# Nanobody swaps against a RelE/StbE family toxin

A phenylalanine on a target loop, ringed by nonpolar binder side chains, was the landmark of this site. The target was a RelE/StbE family mRNA interferase toxin from a type II toxin-antitoxin system of Candidatus Taylorbacteria. All structures and binding effects here were computed, so however plausible, they remain unmeasured predictions.

Target sequence: MIQKKAAKQQAIFSRNPFHPSLNSEEIAPKERAIWTFRVDRKYRIAFRFVDGRTVLLLTVGPHDWIYKLFR

Starting nanobody: EVQLVESGGGLVQAGGSLRLSCAASGSISRIIVRRWYRQAPGKQRELVASIYSDGSTYYVDSVKGRFTISRDNAENTLYLQMNSLKPEDTAVYYCWDLYDDERSWTYWGQGTQVTVSS

This is the structural model for those sequences.
């Protein structure tokens, strides 16, 4: 289930990381430059911008767990 | 396409000041965030300061109170005012933009050298 939802949201992301359905946001601490986008109500994918249209996908997990992981 | 060109780097004595500029040219899309990064020899590139589309700013602890990021949206120019410079601020400084754009999301400048002597 989560894999299908992640694939759908990744397809939207690959066109435009700032598509409204993604709710992309940068998380604290800001110096790490870590962003997340929404997979569903509970889960987000963490990523970092690299260059051009290239990003590095870091992990997927529940919202609170991701914020703790990168604190 | 967008080009970012930094200027204003140079050699300065500790305690001195420099003002860096980053001019953006080309097809400028909606800006999400603009940043300064720096890279000292043998080190990884690190974030220095950010300015977001709403005007809010962020600084890493090592530069708070000494550096000020600002922008001139009419000129598409980003600034970094660097005061009370220290030898550990020596690095190549890069500007970086993140756009809401389907063609390319991020752009880097070429860098400008800042050298702070003791």
């Amino acid at each position: 289930m989560i894999q299908k939802k992640a694939a759908k949201q990744q397809a939207i992301f690959s066109r435009n990381p700032f598509h409204p359905s993604l709710n992309s946001e940068e998380i604290a601490p800001k110096e790490r430059a870590i962003w997340t986008f929404r997979v569903d109500r509970k889960y987000r994918i963490a990523f970092r911008f690299v260059d051009g249209r290239t990003v590095l996908l870091l992990t997927v997990g529940p919202h609170d767990w991701i914020y703790k992981l990168f604190r | 396409e967008v080009q970012l060109v930094e200027s204003g780097g140079g050699l300065v004595q500790a305690g001195g000041s420099l003002r860096l500029s980053c001019a953006a040219s080309g097809s400028i899309s909606r800006i999400i965030v603009r940043r300064w990064y720096r890279q000292a020899p043998g080190k990884q590139r690190e974030l220095v300061a950010s300015i977001y589309s709403d005007g809010s700013t962020y600084y890493v602890d090592s530069v708070k109170g000494r550096f000020t990021i600002s922008r001139d949206n009419a000129e598409n120019t980003l600034y970094l005012q660097m005061n009370s410079l220290k030898p550990e601020d020596t690095a190549v400084y890069y500007c970086w933009d993140l756009y809401d754009d389907e063609r390319s999301w991020t752009y880097w400048g070429q860098g400008t050298q800042v050298t702070v002597s003791s």

Numbering runs sequentially along each chain. Every swap was in the binder, and each variant was compared with the reference, the best design up to that point.

## Y to N at position 52, L to K at position 98

Y52 in CDR2 hydrogen-bonded to target E26, while L98 in CDR3 rested against target F18, W35 and F49. For predicted binding, the pair was highly detrimental. No reliable pose emerged. Burying a charged lysine among aromatic rings was a likely cost, though neither swap was isolated.

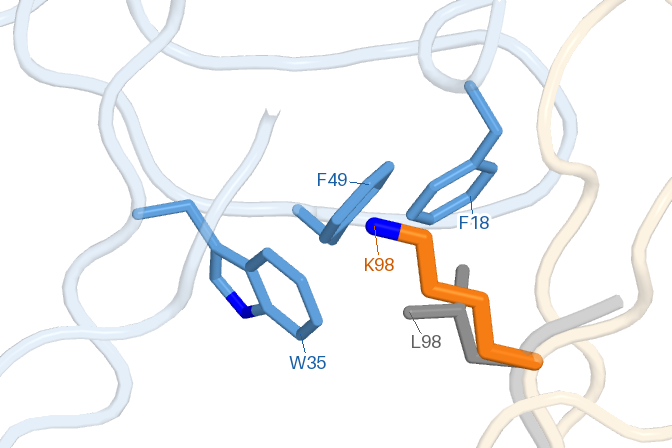
L to K at position 98, overlaid on the earlier pose, with the old side chain gray, the new one orange and target F18, W35 and F49 blue. Only one of the repeated predictions is pictured each time, with dashes for its possible hydrogen bonds; the text counts only contacts that most of the models share.

## T to F at position 106

T106 in CDR3 lay against target F49 and D51 and hydrogen-bonded to the backbone of target G52. With phenylalanine there, predicted binding fell sharply. The complex could not be modelled with confidence. The ring lacked threonine's hydroxyl and was probably too bulky beside the paired backbones.

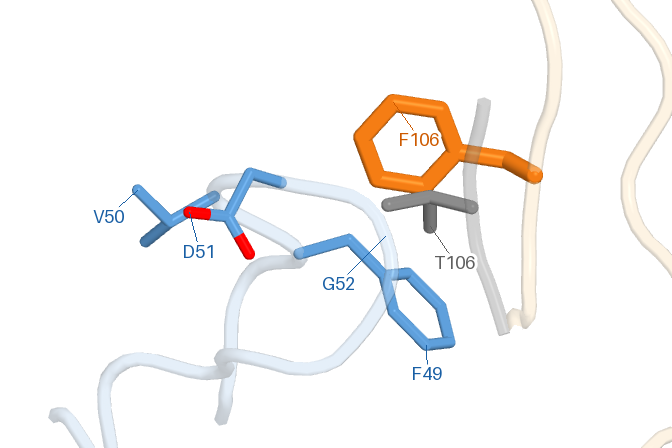
T to F at position 106, with target F49, V50, D51 and G52.

## Y to M at position 58, L to R at position 98

Y58 in CDR2 leaned on target K30 and E31 and hydrogen-bonded to the latter; L98 met the target's aromatic cluster. Grafting both swaps onto the reference greatly loosened its predicted grip. The binder had no dependable placement. Methionine could not replace the hydroxyl and arginine brought charge to a nonpolar patch, so either could have been responsible.

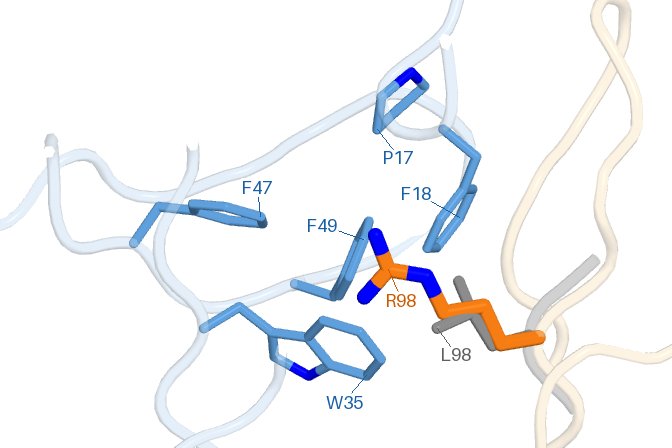
L to R at position 98, overlaid on the earlier pose, with target P17, F18, W35, F47 and F49.

## R to A at position 35, W to H at position 105

R35 in CDR1 formed a salt bridge with target E26. W105 in CDR3 covered target S14, P17, F49, R53 and V55 and paired backbones with target G52. The modelled interface after these swaps was far less stable. No trustworthy pose was found, perhaps because a charge pair and much nonpolar surface disappeared together.

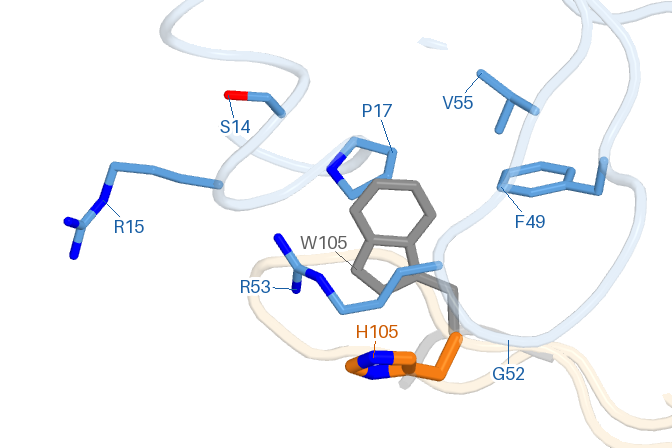
W to H at position 105, overlaid on the earlier pose, with target S14, P17, F49, R53 and V55 among those drawn.

## R to S at position 103

R103 in CDR3 only grazed target R53. As far as predicted binding went, serine was about neutral, and the reference stayed. S103 grazed the same residue, suggesting that this side chain contributed little.

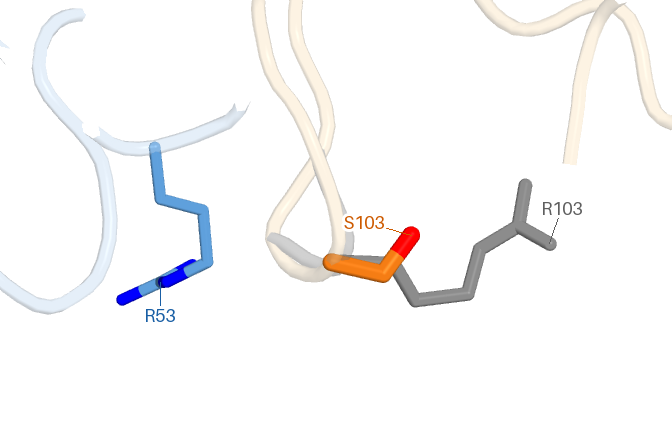
R to S at position 103, with target R53.

## S to R at position 104

S104 in CDR3 made only glancing contact with target G52 and R53. With arginine, predicted binding went up, and this variant became the reference. R104 formed a salt bridge with target D51 and lay against target G52, so reaching that acid probably helped. Binder E102 also gained contact with target N16, while T106 lost contact with target D51.

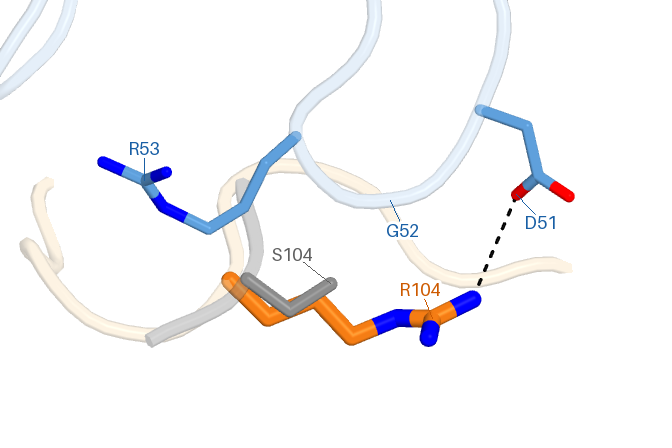
S to R at position 104, with target D51, G52 and R53.

## T to F at position 106, alongside R104

In this reference, T106 still touched target F49 and hydrogen-bonded to the backbone of target G52. Introducing phenylalanine greatly loosened the predicted grip. Again there was no reliable pose, consistent with a need for something small and polar here.

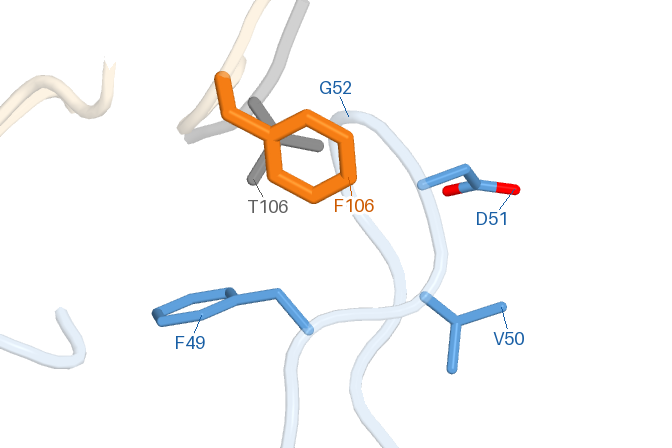
T to F at position 106, with target F49, V50, D51 and G52.

## R to S at position 30, Y to R at position 99

Binder R30 in CDR1 had no lasting target contact, and Y99 in CDR3 merely brushed target F18. The modelled interface after both swaps was less stable. S30 likewise had no lasting partner and R99 still brushed F18, but binder E102 lost contact with target N16. The contacts did not show which swap mattered.

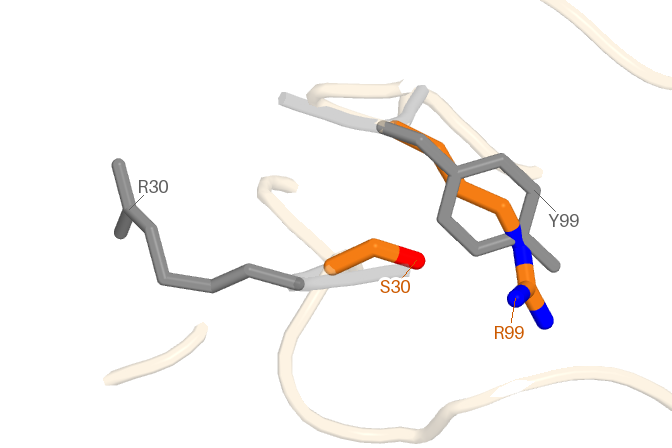
R to S at position 30 and Y to R at position 99, with no target residue near enough to draw.

## Y to D at position 52

Binder Y52 hydrogen-bonded to target E26. For predicted binding, aspartate was beneficial, and this variant became the reference. D52 held no steady contact, but framework residues L47 and V60 newly met target K30 and E31, respectively. Binder R35 also came close to the like-charged target K30. Removing the ring may have let the framework settle closer, with the added negative charge perhaps easing that repulsion.

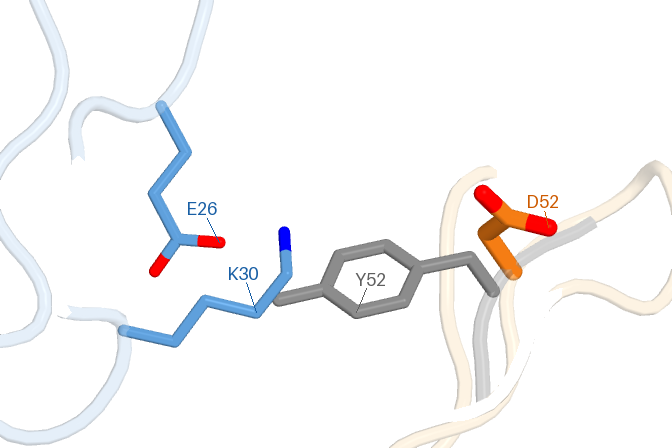
Y to D at position 52, with target E26 and K30.

## D to H at position 101

D101 in CDR3 lightly touched target N16. With histidine, predicted binding went down. H101 had no stable partner, binder R104 lost its salt bridge with target D51, and W105 slipped off target S14. The aspartate may have helped shape the loop.

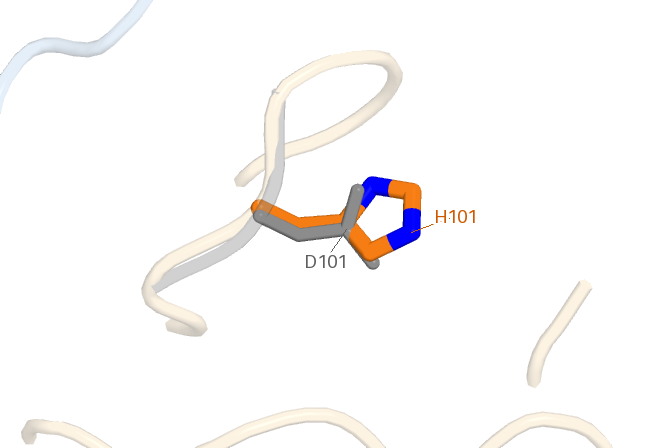
D to H at position 101, with no target residue near enough to draw.

## I to V at position 32

I32 in CDR1 sat against target F18. Grafting valine onto the reference left its predicted grip about unchanged, and the swap was not kept. V32 still reached the ring, so the extra carbon appeared dispensable.

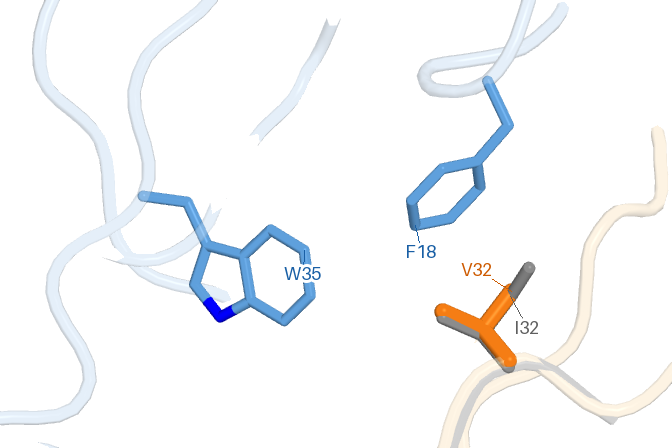
I to V at position 32, with target F18 and W35.

## I to V at positions 31 and 32

Binder I31 in CDR1 had no persistent target contact, while I32 touched target F18. The modelled interface with both valines was more stable, and this variant became the reference.

V31 remained without a steady partner and V32 stayed on F18. Binder E102 regained a salt bridge with target R15 seen in the starting design, but R104 lost target D51 and G52, and W105 lost target F49. Since V32 alone had been neutral, the gain presumably came from V31 or the combination, for reasons the contacts left unclear.

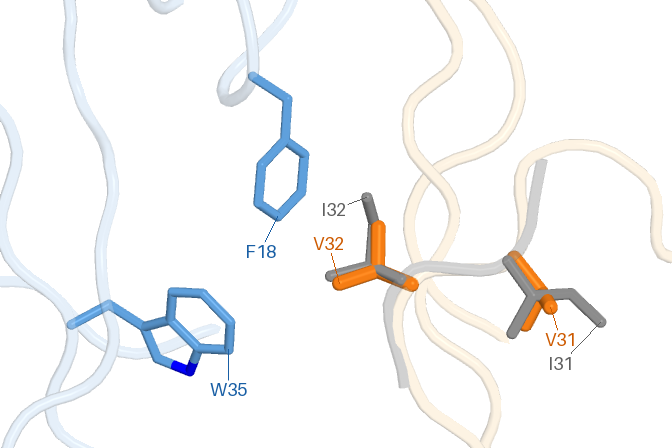
I to V at positions 31 and 32, with target F18 and W35.

## L to F at position 98

Binder L98 nestled among target F18, W35 and F49. For predicted binding, phenylalanine was severely detrimental. No convincing pose remained. The side chain was still nonpolar, so excess size or the wrong shape was the likely problem.

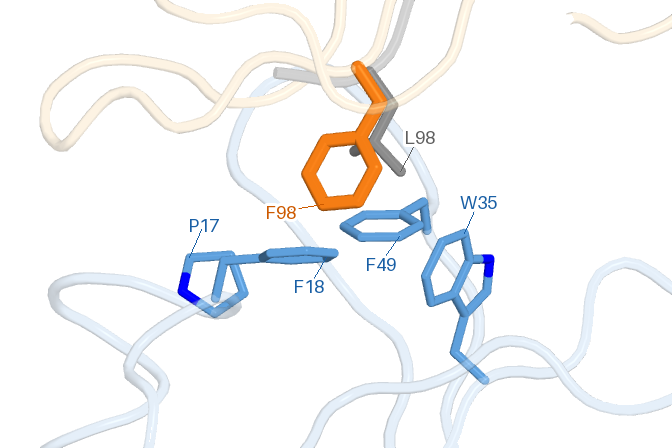
L to F at position 98, with target P17, F18, W35 and F49.

## L to V at position 98, W to Y at position 105

Binder L98 contacted the target's aromatic cluster, and W105 covered target S14, P17, R53 and V55. With both swaps, predicted binding dropped steeply.

V98 kept target F18 and F49 but missed W35, which binder V32 and V33 now touched. Y105 lost target S14, gained F49 and hydrogen-bonded to R53 and the G52 backbone. Binder E102 lost its salt bridge, and framework W108 lost target V50 and D51. The smaller side chains may have shifted the binder, though their effects could not be separated.

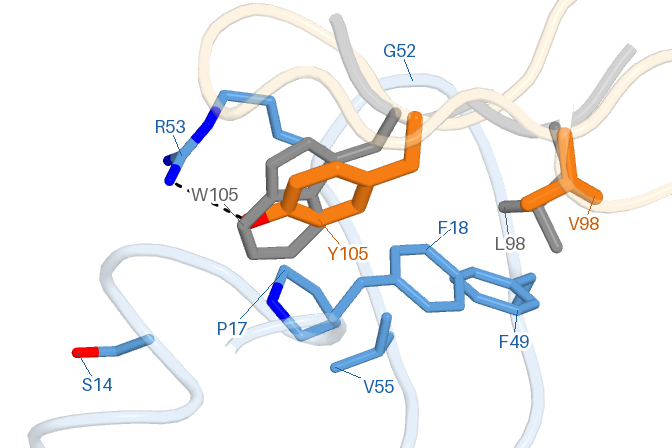
L to V at position 98 and W to Y at position 105, with target P17, F18, F49, R53 and V55 among those drawn.

## D to E at position 101, W to Y at position 105

Binder D101 skimmed target N16, and W105 spanned target S14, P17, R53 and V55. Grafting in both swaps greatly weakened the predicted grip. E101 found no steady partner, and Y105 made the same contacts as in the preceding variant. Binder D100 lost its hydrogen bond to target N16, and W108 again let go of target V50 and D51. That recurring loss cast suspicion on the tyrosine, although it was never tried alone.

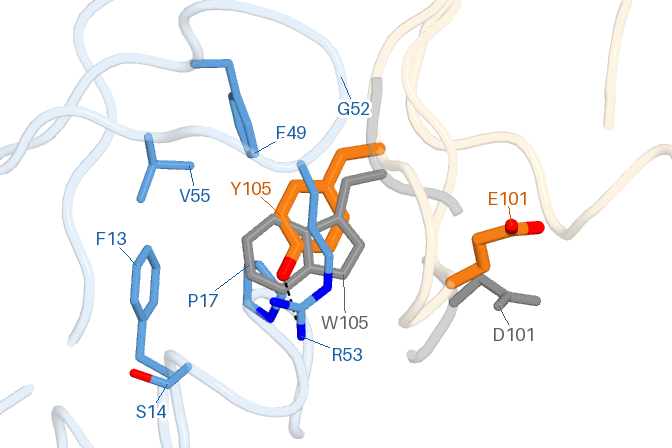
D to E at position 101 and W to Y at position 105, with target S14, P17, F49, R53 and V55 among those drawn.

## V to T at position 32

Binder V32 rested on target F18. The modelled interface with threonine was far less stable. T32 held no steady target contact. As threonine and valine are similar in size, the hydroxyl probably suited the aromatic surface poorly.

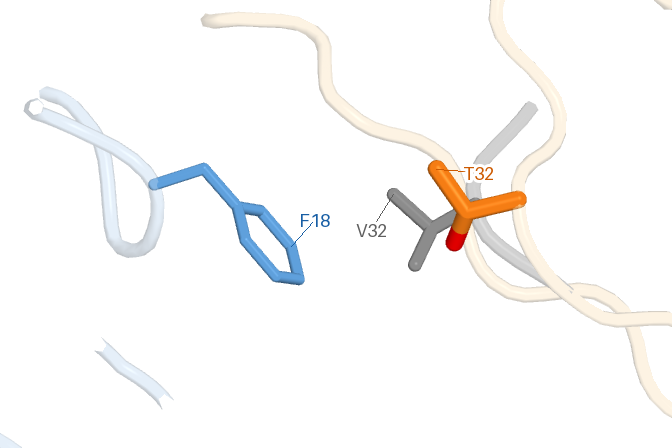
V to T at position 32, with target F18.

## The resulting design

The best design carried I to V at positions 31 and 32, Y to D at position 52 and S to R at position 104. Its interface was modelled with confidence, and its predicted binding was far better than at the start.

Final sequence: EVQLVESGGGLVQAGGSLRLSCAASGSISRVVVRRWYRQAPGKQRELVASIDSDGSTYYVDSVKGRFTISRDNAENTLYLQMNSLKPEDTAVYYCWDLYDDERRWTYWGQGTQVTVSS

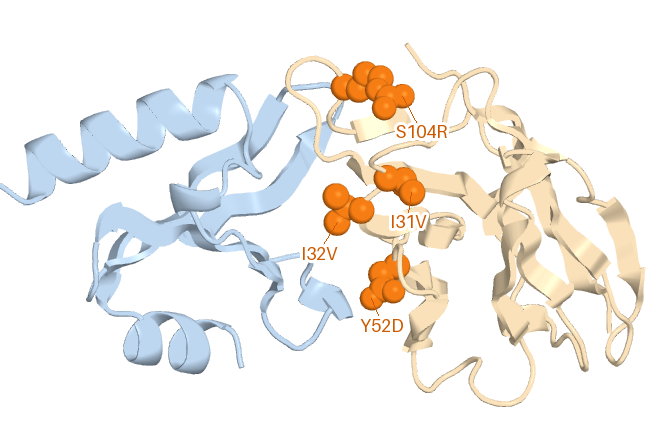
The final complex, with the target pale blue, the binder pale orange and the side chains that differ from the start as orange spheres.

## What the target wanted

The predictions favored aliphatic side chains against the target's aromatic cluster: leucine at binder position 98, and valine or isoleucine at 32. They also favored keeping the broad W105 over target P17 and V55, and the small, polar T106 beside target G52.

Around this core, binder R35 and E102 paired with target E26 and R15, while Y58, D100 and W108 hydrogen-bonded to target E31, N16 and the V50 backbone. Binder D52, R104 and the paired valines were favored too, although positions 31, 52 and 104 ended without steady target contacts.

The clearest things to avoid were phenylalanine at binder position 98 or 106, threonine at 32 and, less severely, histidine at 101. Charge or a shorter side chain at 98 and smaller rings at 105 also looked unfavorable, but were only seen alongside other swaps.